The target is a DUF192 domain-containing protein from Dokdonia.

Target sequence: MKSLLKIVLVIFVSITITNCKETKEEKVITETEFVFTKEGTLTLTKANGTPIKTIAVEFAEDDYERETGLMHRSSMKPLQGMLFIQDVERIQNFYMKNTLIPLDLIFIDSNKKVVSFAENAKPLDLTSLSSQVPAKYVLEINGGLSEEWVIEIGDTVEWTRD

Starting minibinder: QYFIYYLRAKAKNPRQRRMIRRLERILERIEEEIREAEDSDDDDAERELRRLRFMYRYVMHKFLKYYERGRYDTLEEFLEEYEEYLRRRAQ

Co-folded model of the target and the binder:
């Protein structure tokens, strides 16, 4: 009887202490996320004029925004993306530095036509993702959607600002 | 905060003053999380600290972009999203 009560007391105290010491809210740092903020609307259209999709976008249009991109985002909704607006039409090189979600990169020329892809870019991969041909814009969407939406070379992209 | 003081001195109407106060509160909350990360022994603390400092700069940059361009509807949505996100993290 007395030894059983001591064992139960020790277990109870250990559990309470462990719970207080193991609360992640006091010591564990949760991953920080950036919040998506719609800045405009982007429409993808087949070369023949058939609509593909309309999505919400953020724009990356200054040096800071282009360098930051979708870094530190833990998720993005299927109808959300980021449009990079480059200063010069040229072969673009992107990477997945600090990028936690898989992306499809859609390279777009100065005539707003799709010219190439880097599909299913792997999170945190520092390997260069080349447009292989000159591009003025880059659209980033969730990995796999360019195939699911049947986006093809020659499709057109238009956008408006909010 | 020198930068916040500058913005307040230039504010022309109640809407602008309100947005600046909201920014100030968001930045104070991020600073609190930075201090918690600096004090943590967790293996992930250094990575989270870098992300929090990046977020501080990001919020400042986007606020100024929207504010200087007069995109106040977008700016108020931006502030609301970050206020809600940070509030949930404090739970």
């Amino acid at each position: 009887m007395k030894s059983l009560l001591k064992i139960v007391l020790v277990i109870f105290v250990s559990i309470t202490i462990t719970n207080c010491k193991e609360t992640k809210e006091e010591k564990v740092i949760t991953e920080t996320e950036f919040v998506f903020t719609k800045e405009g609307t982007l429409t993808l259209t087949k070369a023949n004029g058939t609509p593909i999709k309309t999505i919400a976008v953020e724009f990356a249009e200054d040096d800071y925004e282009r360098e930051t991109g979708l870094m530190h985002r833990s998720s993005m909704k299927p109808l959300q993306g980021m449009l990079f607006i480059q200063d010069v039409e040229r072969i673009q090189n992107f990477y997945m530095k600090n990028t936690l979600i898989p992306l499809d990169l859609i390279f777009i020329d100065s005539n707003k036509k799709v010219v190439s892809f880097a599909e299913n870019a792997k999170p945190l991969d520092l390997t260069s993702l080349s447009s292989q041909v000159p591009a003025k814009y880059v659209l980033e969407i969730n990995g796999g959607l360019s195939e699911e939406w049947v986006i093809e070379i020659g499709d057109t992209v238009e956008w408006t600002r909010d | 905060q020198y930068f916040i003081y500058y913005l307040r001195a230039k504010a022309k109407n109640p809407r602008q003053r309100r947005m600046i106060r909201r920014l100030e509160r968001i930045l104070e909350r991020i600073e609190e999380e930075i201090r918690e990360a600096e004090d943590s022994d967790d293996d992930d603390a250094e990575r989270e600290l870098r992300r929090l400092r990046f977020m501080y700069r990001y919020v400042m940059h986007k606020f100024l972009k929207y504010y200087e361009r007069g995109r106040y509807d977008t700016l108020e949505e931006f502030l609301e999203e970050y206020e809600e996100y940070l509030r949930r993290r404090a739970q």

All structures and binding effects here are predicted by computation; none were measured experimentally.

## Positions 48, 65 and 66

Does p.Glu48Leu + p.Lys65Arg + p.Tyr66Trp, in the binder's helix 3, leave predicted binding unchanged?

No, predicted binding falls sharply, and no reliable pose emerges. Originally, binder Glu48 hydrogen-bonds to target Thr32, Lys65 forms salt bridges with target Glu39, Glu61 and Glu65, and Tyr66 hydrogen-bonds to target Glu39. Disturbing these polar anchors together may be too much.

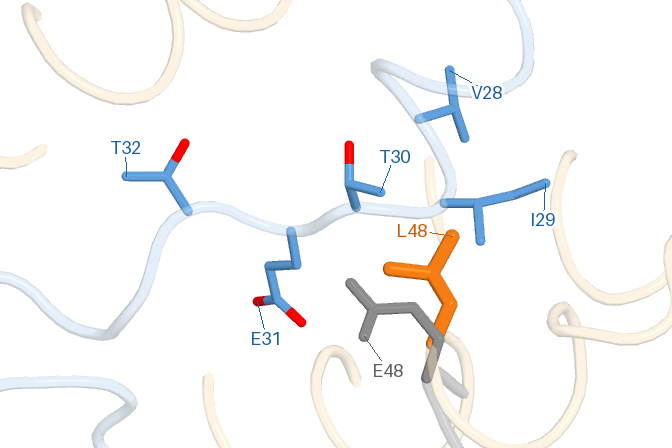
p.Glu48Leu near target Val28 to Thr32, with the old side chain gray, the new one orange and target residues blue. Dashes in these pictures mark polar contacts in a single prediction; the discussion ignores those that don't recur across predictions.

## Positions 36, 52 and 78

Is p.Glu36Gly + p.Leu52Ile + p.Phe78Met worth synthesizing if the goal is tighter predicted binding?

Probably not; predicted binding looks unchanged. Position 36 stays free of lasting contacts, while Ile52 and Met78 loosen the packing on target Thr32 and Thr37, respectively. The pose shifts, and binder Tyr66 now rests against target Thr37, perhaps compensating.

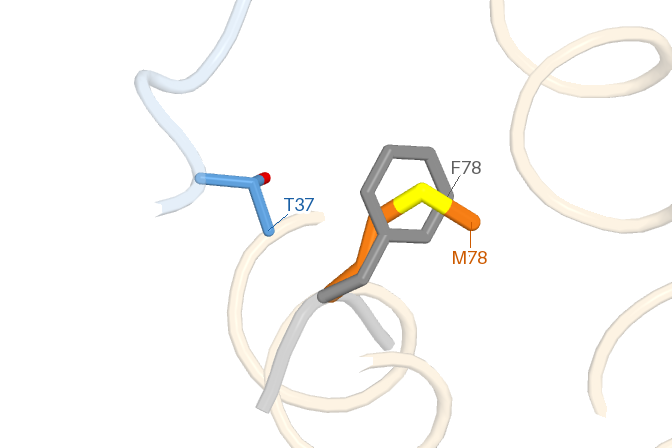
p.Phe78Met beside target Thr37.

## Position 74

Would p.Thr74Val improve, impair or maintain predicted binding?

It likely maintains it. In helix 4, the similarly sized threonine and valine both merely graze target Thr37, Lys38 and Asp162, so the hydroxyl seems dispensable.

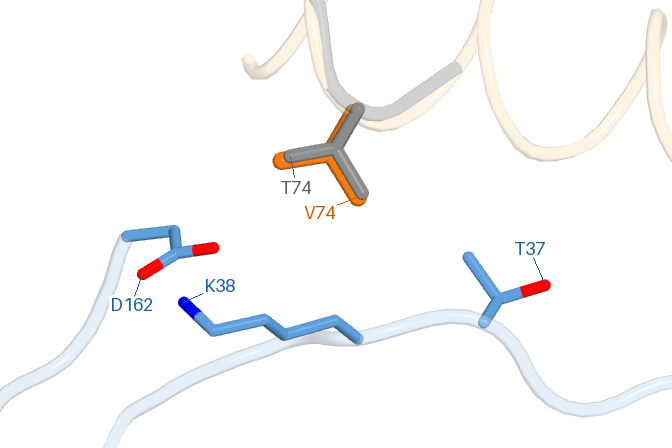
p.Thr74Val near target Thr37, Lys38 and Asp162.

## Positions 45, 65 and 78

Is p.Ala45Leu + p.Lys65Val + p.Phe78Leu expected to bind better than the working design?

No, predicted binding declines. Leu78 still packs against target Thr37, and Leu45 loses only a faint contact. The likelier cause is short, uncharged Val65, which gives up lysine's salt bridges to the target's glutamates.

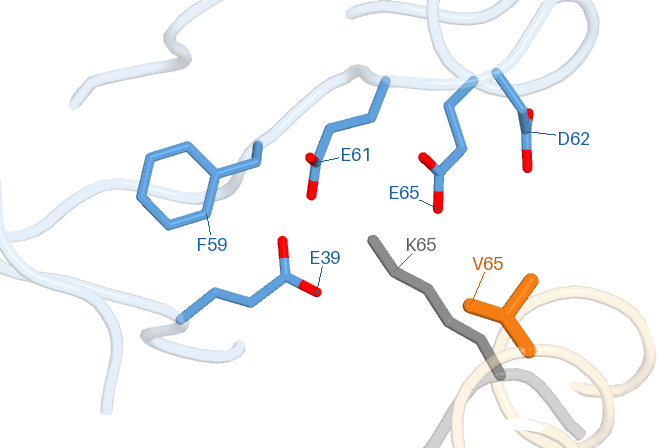
p.Lys65Val near target Glu39, Glu61 and Glu65.

## Position 77

Does p.Glu77Arg leave computed binding unchanged?

No, predicted binding goes up, and this becomes the working design. Neither side chain at this helix 4 position holds a lasting contact, so contacts don't explain the gain. Positive charge may simply suit the acidic target surface.

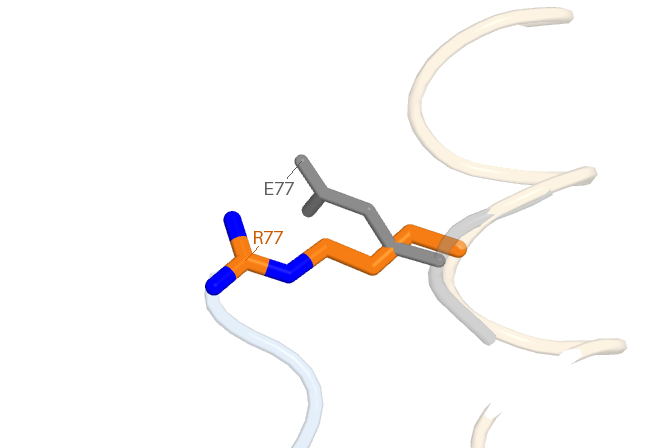
p.Glu77Arg, with no target residue close enough to draw.

## Positions 40, 82 and 89

Is p.Ser40Leu + p.Tyr82Leu + p.Arg89Ser worth making?

No, it is predicted to bind worse. Loop position 40 remains peripheral, but in helix 4, Leu82 loses tyrosine's hydrogen bond to the target Val35 backbone, and Ser89 loses arginine's bonds to target Thr30 and Glu31. The shorter side chains apparently cannot reach, and the pose shifts.

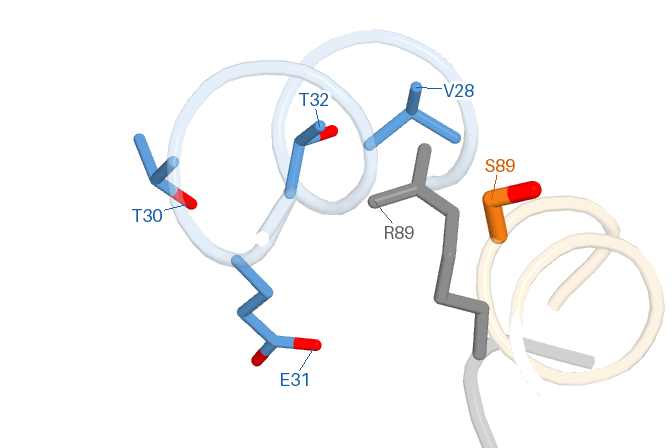
p.Arg89Ser near target Thr30, Glu31 and Thr32.

## Positions 55, 58 and 81

How would p.Met55Leu + p.Tyr58Phe + p.Glu81Asn affect modelled binding?

It is predicted to improve it, and all three are kept. In helix 3, Leu55 preserves packing on target Thr32 and Phe34. Phe58 still lies against target Phe34, though tyrosine's hydrogen bonds to target Glu58 and Arg73 disappear. In helix 4, Asn81 adds a bond to the target Phe36 backbone, one possible source of the gain.

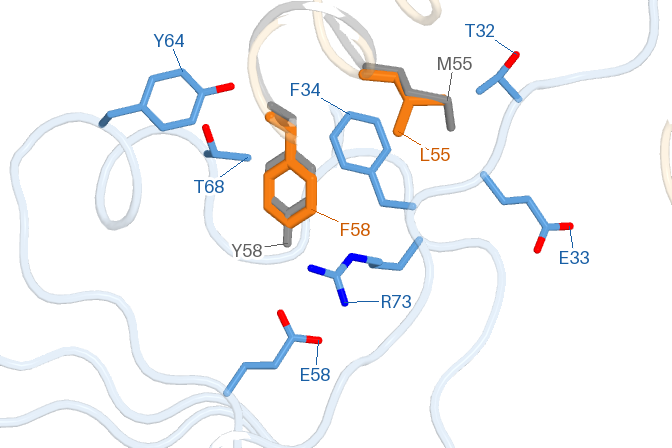
p.Tyr58Phe and p.Met55Leu around target Thr32, Phe34 and Tyr64.

## Positions 58, 61 and 85

Does p.Phe58Trp + p.His61Ser + p.Tyr85Lys improve on the working design?

No, predicted binding declines steeply. Bulkier Trp58 loses the backbone hydrogen bond to target Tyr64, Ser61 loses histidine's bond to target Asp62, and Lys85 loses tyrosine's bond to the target Glu33 backbone. Any of these could contribute.

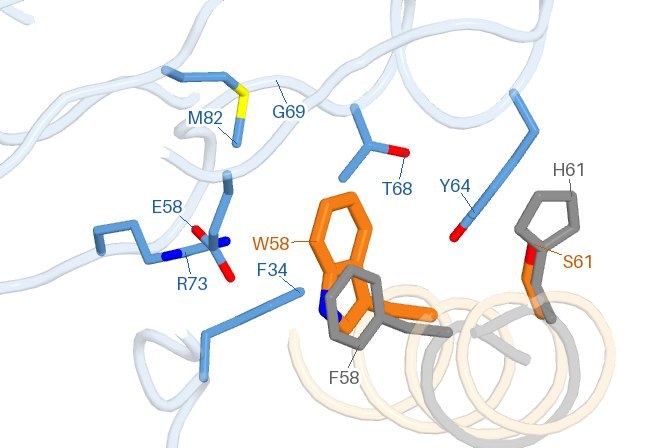
p.Phe58Trp and p.His61Ser near target Phe34, Tyr64 and Thr68.

## Positions 50, 67, 85 and 89

Does p.Arg50Val + p.Tyr67Phe + p.Tyr85Glu + p.Arg89Gln leave computed binding unchanged?

No, it is predicted to rise, and all four join the working design. Glu85 retains the bond to the target Glu33 backbone and adds packing on target Thr32. Gln89 trades several of arginine's hydrogen bonds for packing on target Thr30 and Glu31. Val50 and Phe67 make little or no contact, so a closer fit along helix 4 may be responsible.

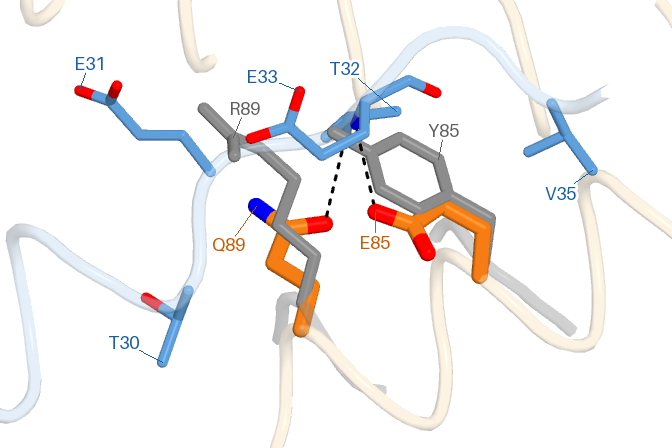
p.Tyr85Glu and p.Arg89Gln along target Thr30 to Glu33 and Val35.

## Positions 33, 55 and 57

Is p.Glu33Gln + p.Leu55Lys + p.Arg57His worth synthesizing?

Probably not; predicted binding holds level. Gln33, in helix 2, loses its hydrogen bonds to target Thr32, and His57 loosens contact with target Tyr64. Lys55 may offset this: it packs as leucine does while bonding to target Thr32 and the target Glu33 backbone.

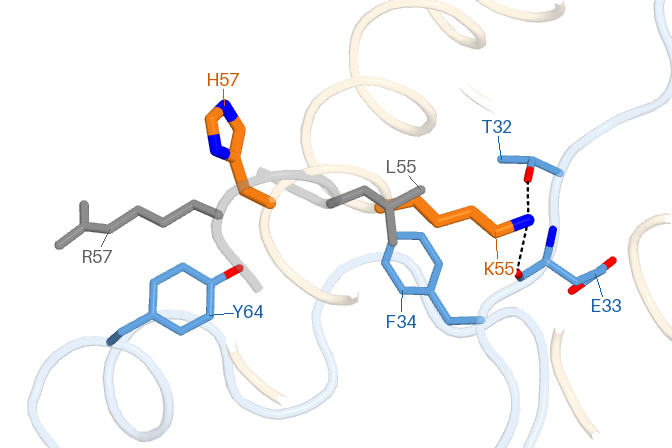
p.Leu55Lys and p.Arg57His near target Thr32, Phe34 and Tyr64.

## Positions 61, 71, 82 and 85

Would p.His61Met + p.Arg71His + p.Tyr82Trp + p.Glu85His help or hurt?

It is expected to impair binding severely. His85 preserves glutamate's contacts, but the other three each lose a hydrogen bond: Met61 to target Asp62, His71 to the target Asp162 backbone, and Trp82 to the target Val35 backbone. Tryptophan's extra packing apparently cannot compensate.

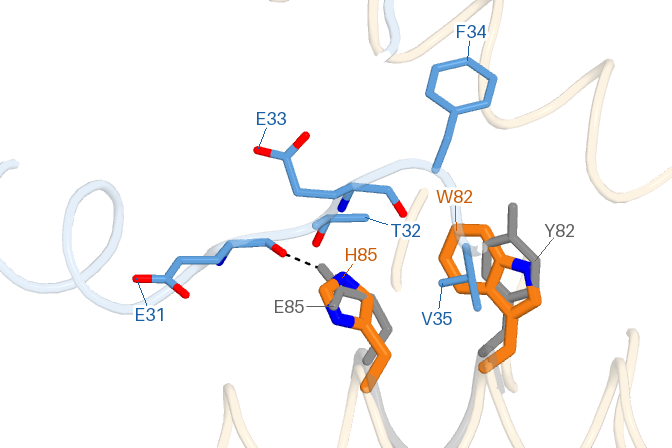
p.Glu85His and p.Tyr82Trp along target Glu31 to Val35.

## Positions 58, 78 and 85

Is p.Phe58Lys + p.Phe78Ser + p.Glu85Lys expected to bind better than the working design?

No, predicted binding is far weaker. Lys58 gains hydrogen bonds but replaces an aromatic ring with positive charge near target Arg73, probably causing repulsion. Lys85 again loses the bond to the target Glu33 backbone. Ser78's new bond to target Thr37 does not rescue the variant.

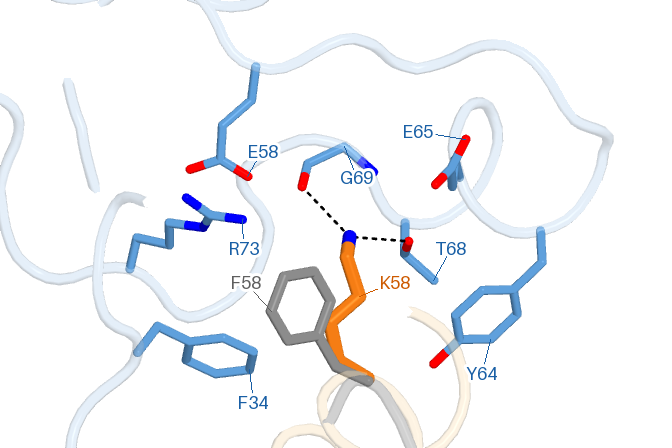
p.Phe58Lys near target Phe34, Tyr64 and Arg73.

## Positions 33, 55 and 62

Does p.Glu33Tyr + p.Leu55Trp + p.Lys62Asn leave modelled binding unchanged?

No, predicted binding drops a long way. Neutral Asn62, in helix 3, forfeits salt bridges to target Glu39 and Glu65, plausibly the main cost. Tyr33 loses the bonds to target Thr32, while Trp55 keeps leucine's packing but may crowd the site.

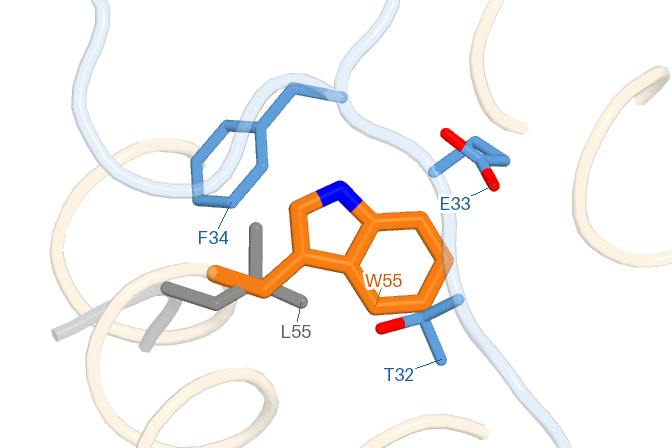
p.Leu55Trp against target Thr32, Glu33 and Phe34.

## Position 74 revisited

Is p.Thr74Arg worth making if the goal is tighter predicted binding?

No, it is expected to bind worse. Where threonine only grazes target Asp162, arginine bonds to its backbone, but binder Arg77 loses its bond to the target Lys38 backbone. The neighboring arginines may compete for space.

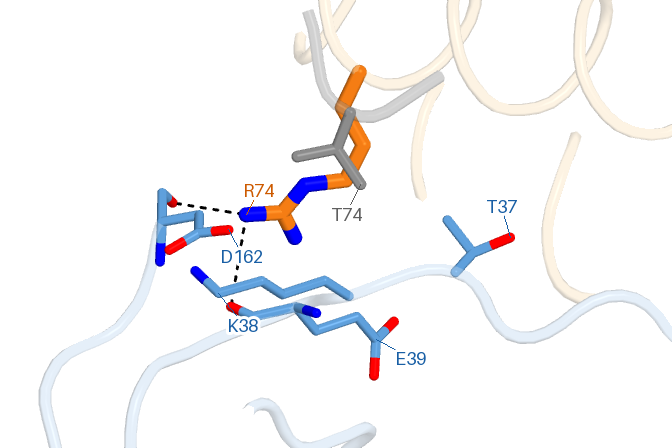
p.Thr74Arg near target Lys38 and Asp162.

## Positions 57, 71 and 74

What would p.Arg57Glu + p.Arg71Thr + p.Thr74Val do to computed binding?

It is predicted to improve it, and all three are carried forward. Val74 now packs on target Asp162, and binder Arg77 on target Thr37. However, Glu57 loosens contact with target Tyr64, and loop residue Thr71 drops the bond to target Asp162. Valine alone was neutral in an earlier background, so the source of the gain is unclear.

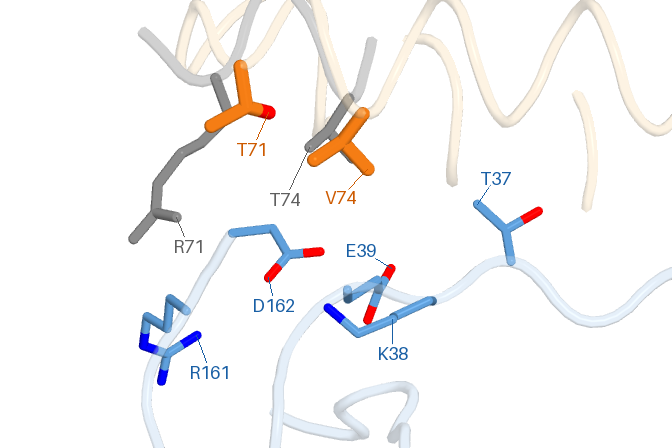
p.Thr74Val and p.Arg71Thr near target Thr37, Arg161 and Asp162.

## Positions 39, 51 and 77

Does p.Asp39Met + p.Arg51Ile + p.Arg77Leu outdo the working design?

No, predicted binding is on a par. Position 39 makes no lasting contact either way. Ile51 and Leu77 keep packing on target His72 and Thr37, respectively, but shed the arginines' polar contacts, including a salt bridge to target Asp162. Those may matter little here.

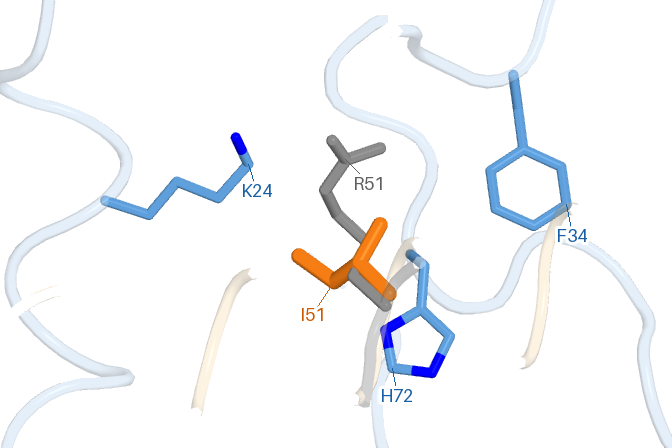
p.Arg51Ile near target Phe34 and His72, with the old binder overlaid on the new pose.

## Positions 55, 78 and 85

Does p.Leu55Phe + p.Phe78Ser + p.Glu85Gln leave modelled binding unchanged?

No, predicted binding goes down. Phe55 and Ser78 retain their packing partners, although serine offers much less surface. Gln85 loses packing on target Thr32 and the bond to the target Glu33 backbone, which may contribute.

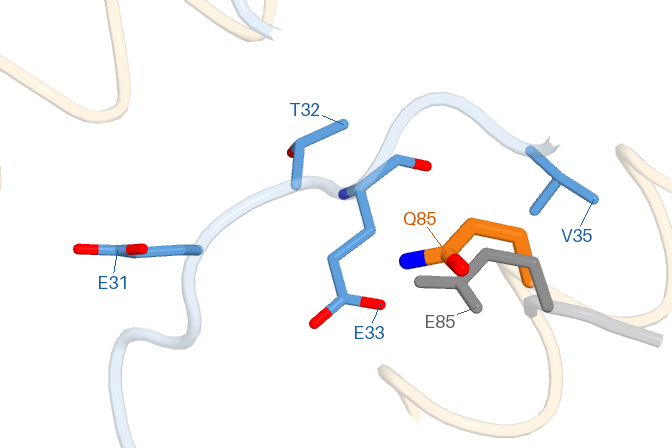
p.Glu85Gln near target Thr32, Glu33 and Val35.

## Position 89

Is p.Gln89Asn worth synthesizing?

Probably not; predicted binding looks the same. The shorter amide packs less widely but keeps the hydrogen bond to target Thr32 and adds one to the target Glu31 backbone, apparently an even trade.

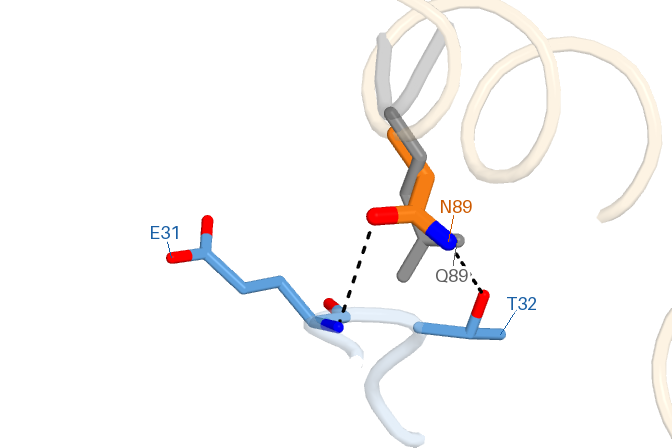
p.Gln89Asn near target Glu31 and Thr32, with the old binder overlaid on the new pose.

## What does this target want?

The best design is the working design completed by p.Arg57Glu + p.Arg71Thr + p.Thr74Val, predicted to bind far better than the start.

Its sequence: QYFIYYLRAKAKNPRQRRMIRRLERILERIEEEIREAEDSDDDDAERELVRLRFLYEFVMHKFLKYFERGTYDVLERFLENYEEELRRQAQ

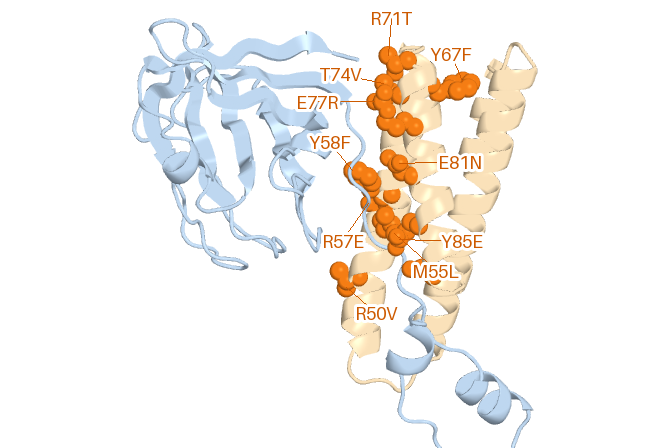
The whole final complex, with the target pale blue, the binder pale orange and side chains that differ from the start as orange spheres.

Along binder helix 3, the predictions favor positive Lys62 and Lys65 facing the target's cluster of Glu39, Glu61 and Glu65, and His61 bonding to target Asp62. Beside target Phe34, they favor aromatic Phe58 and a side chain no bulkier than leucine or lysine at 55.

Along helix 4, they favor side chains that hydrogen-bond to the target loop from Thr30 to Thr37: Asn81, Tyr82, Glu85 and an amide at 89. Position 74 suits a small residue, and 77 prefers arginine to glutamate.

The predictions argue against arginine at 74 and, less certainly because these mutations came in groups, against removing the charges at 62 and 65, replacing His61 or Tyr82, and placing lysine or tryptophan at 58 or lysine at 85.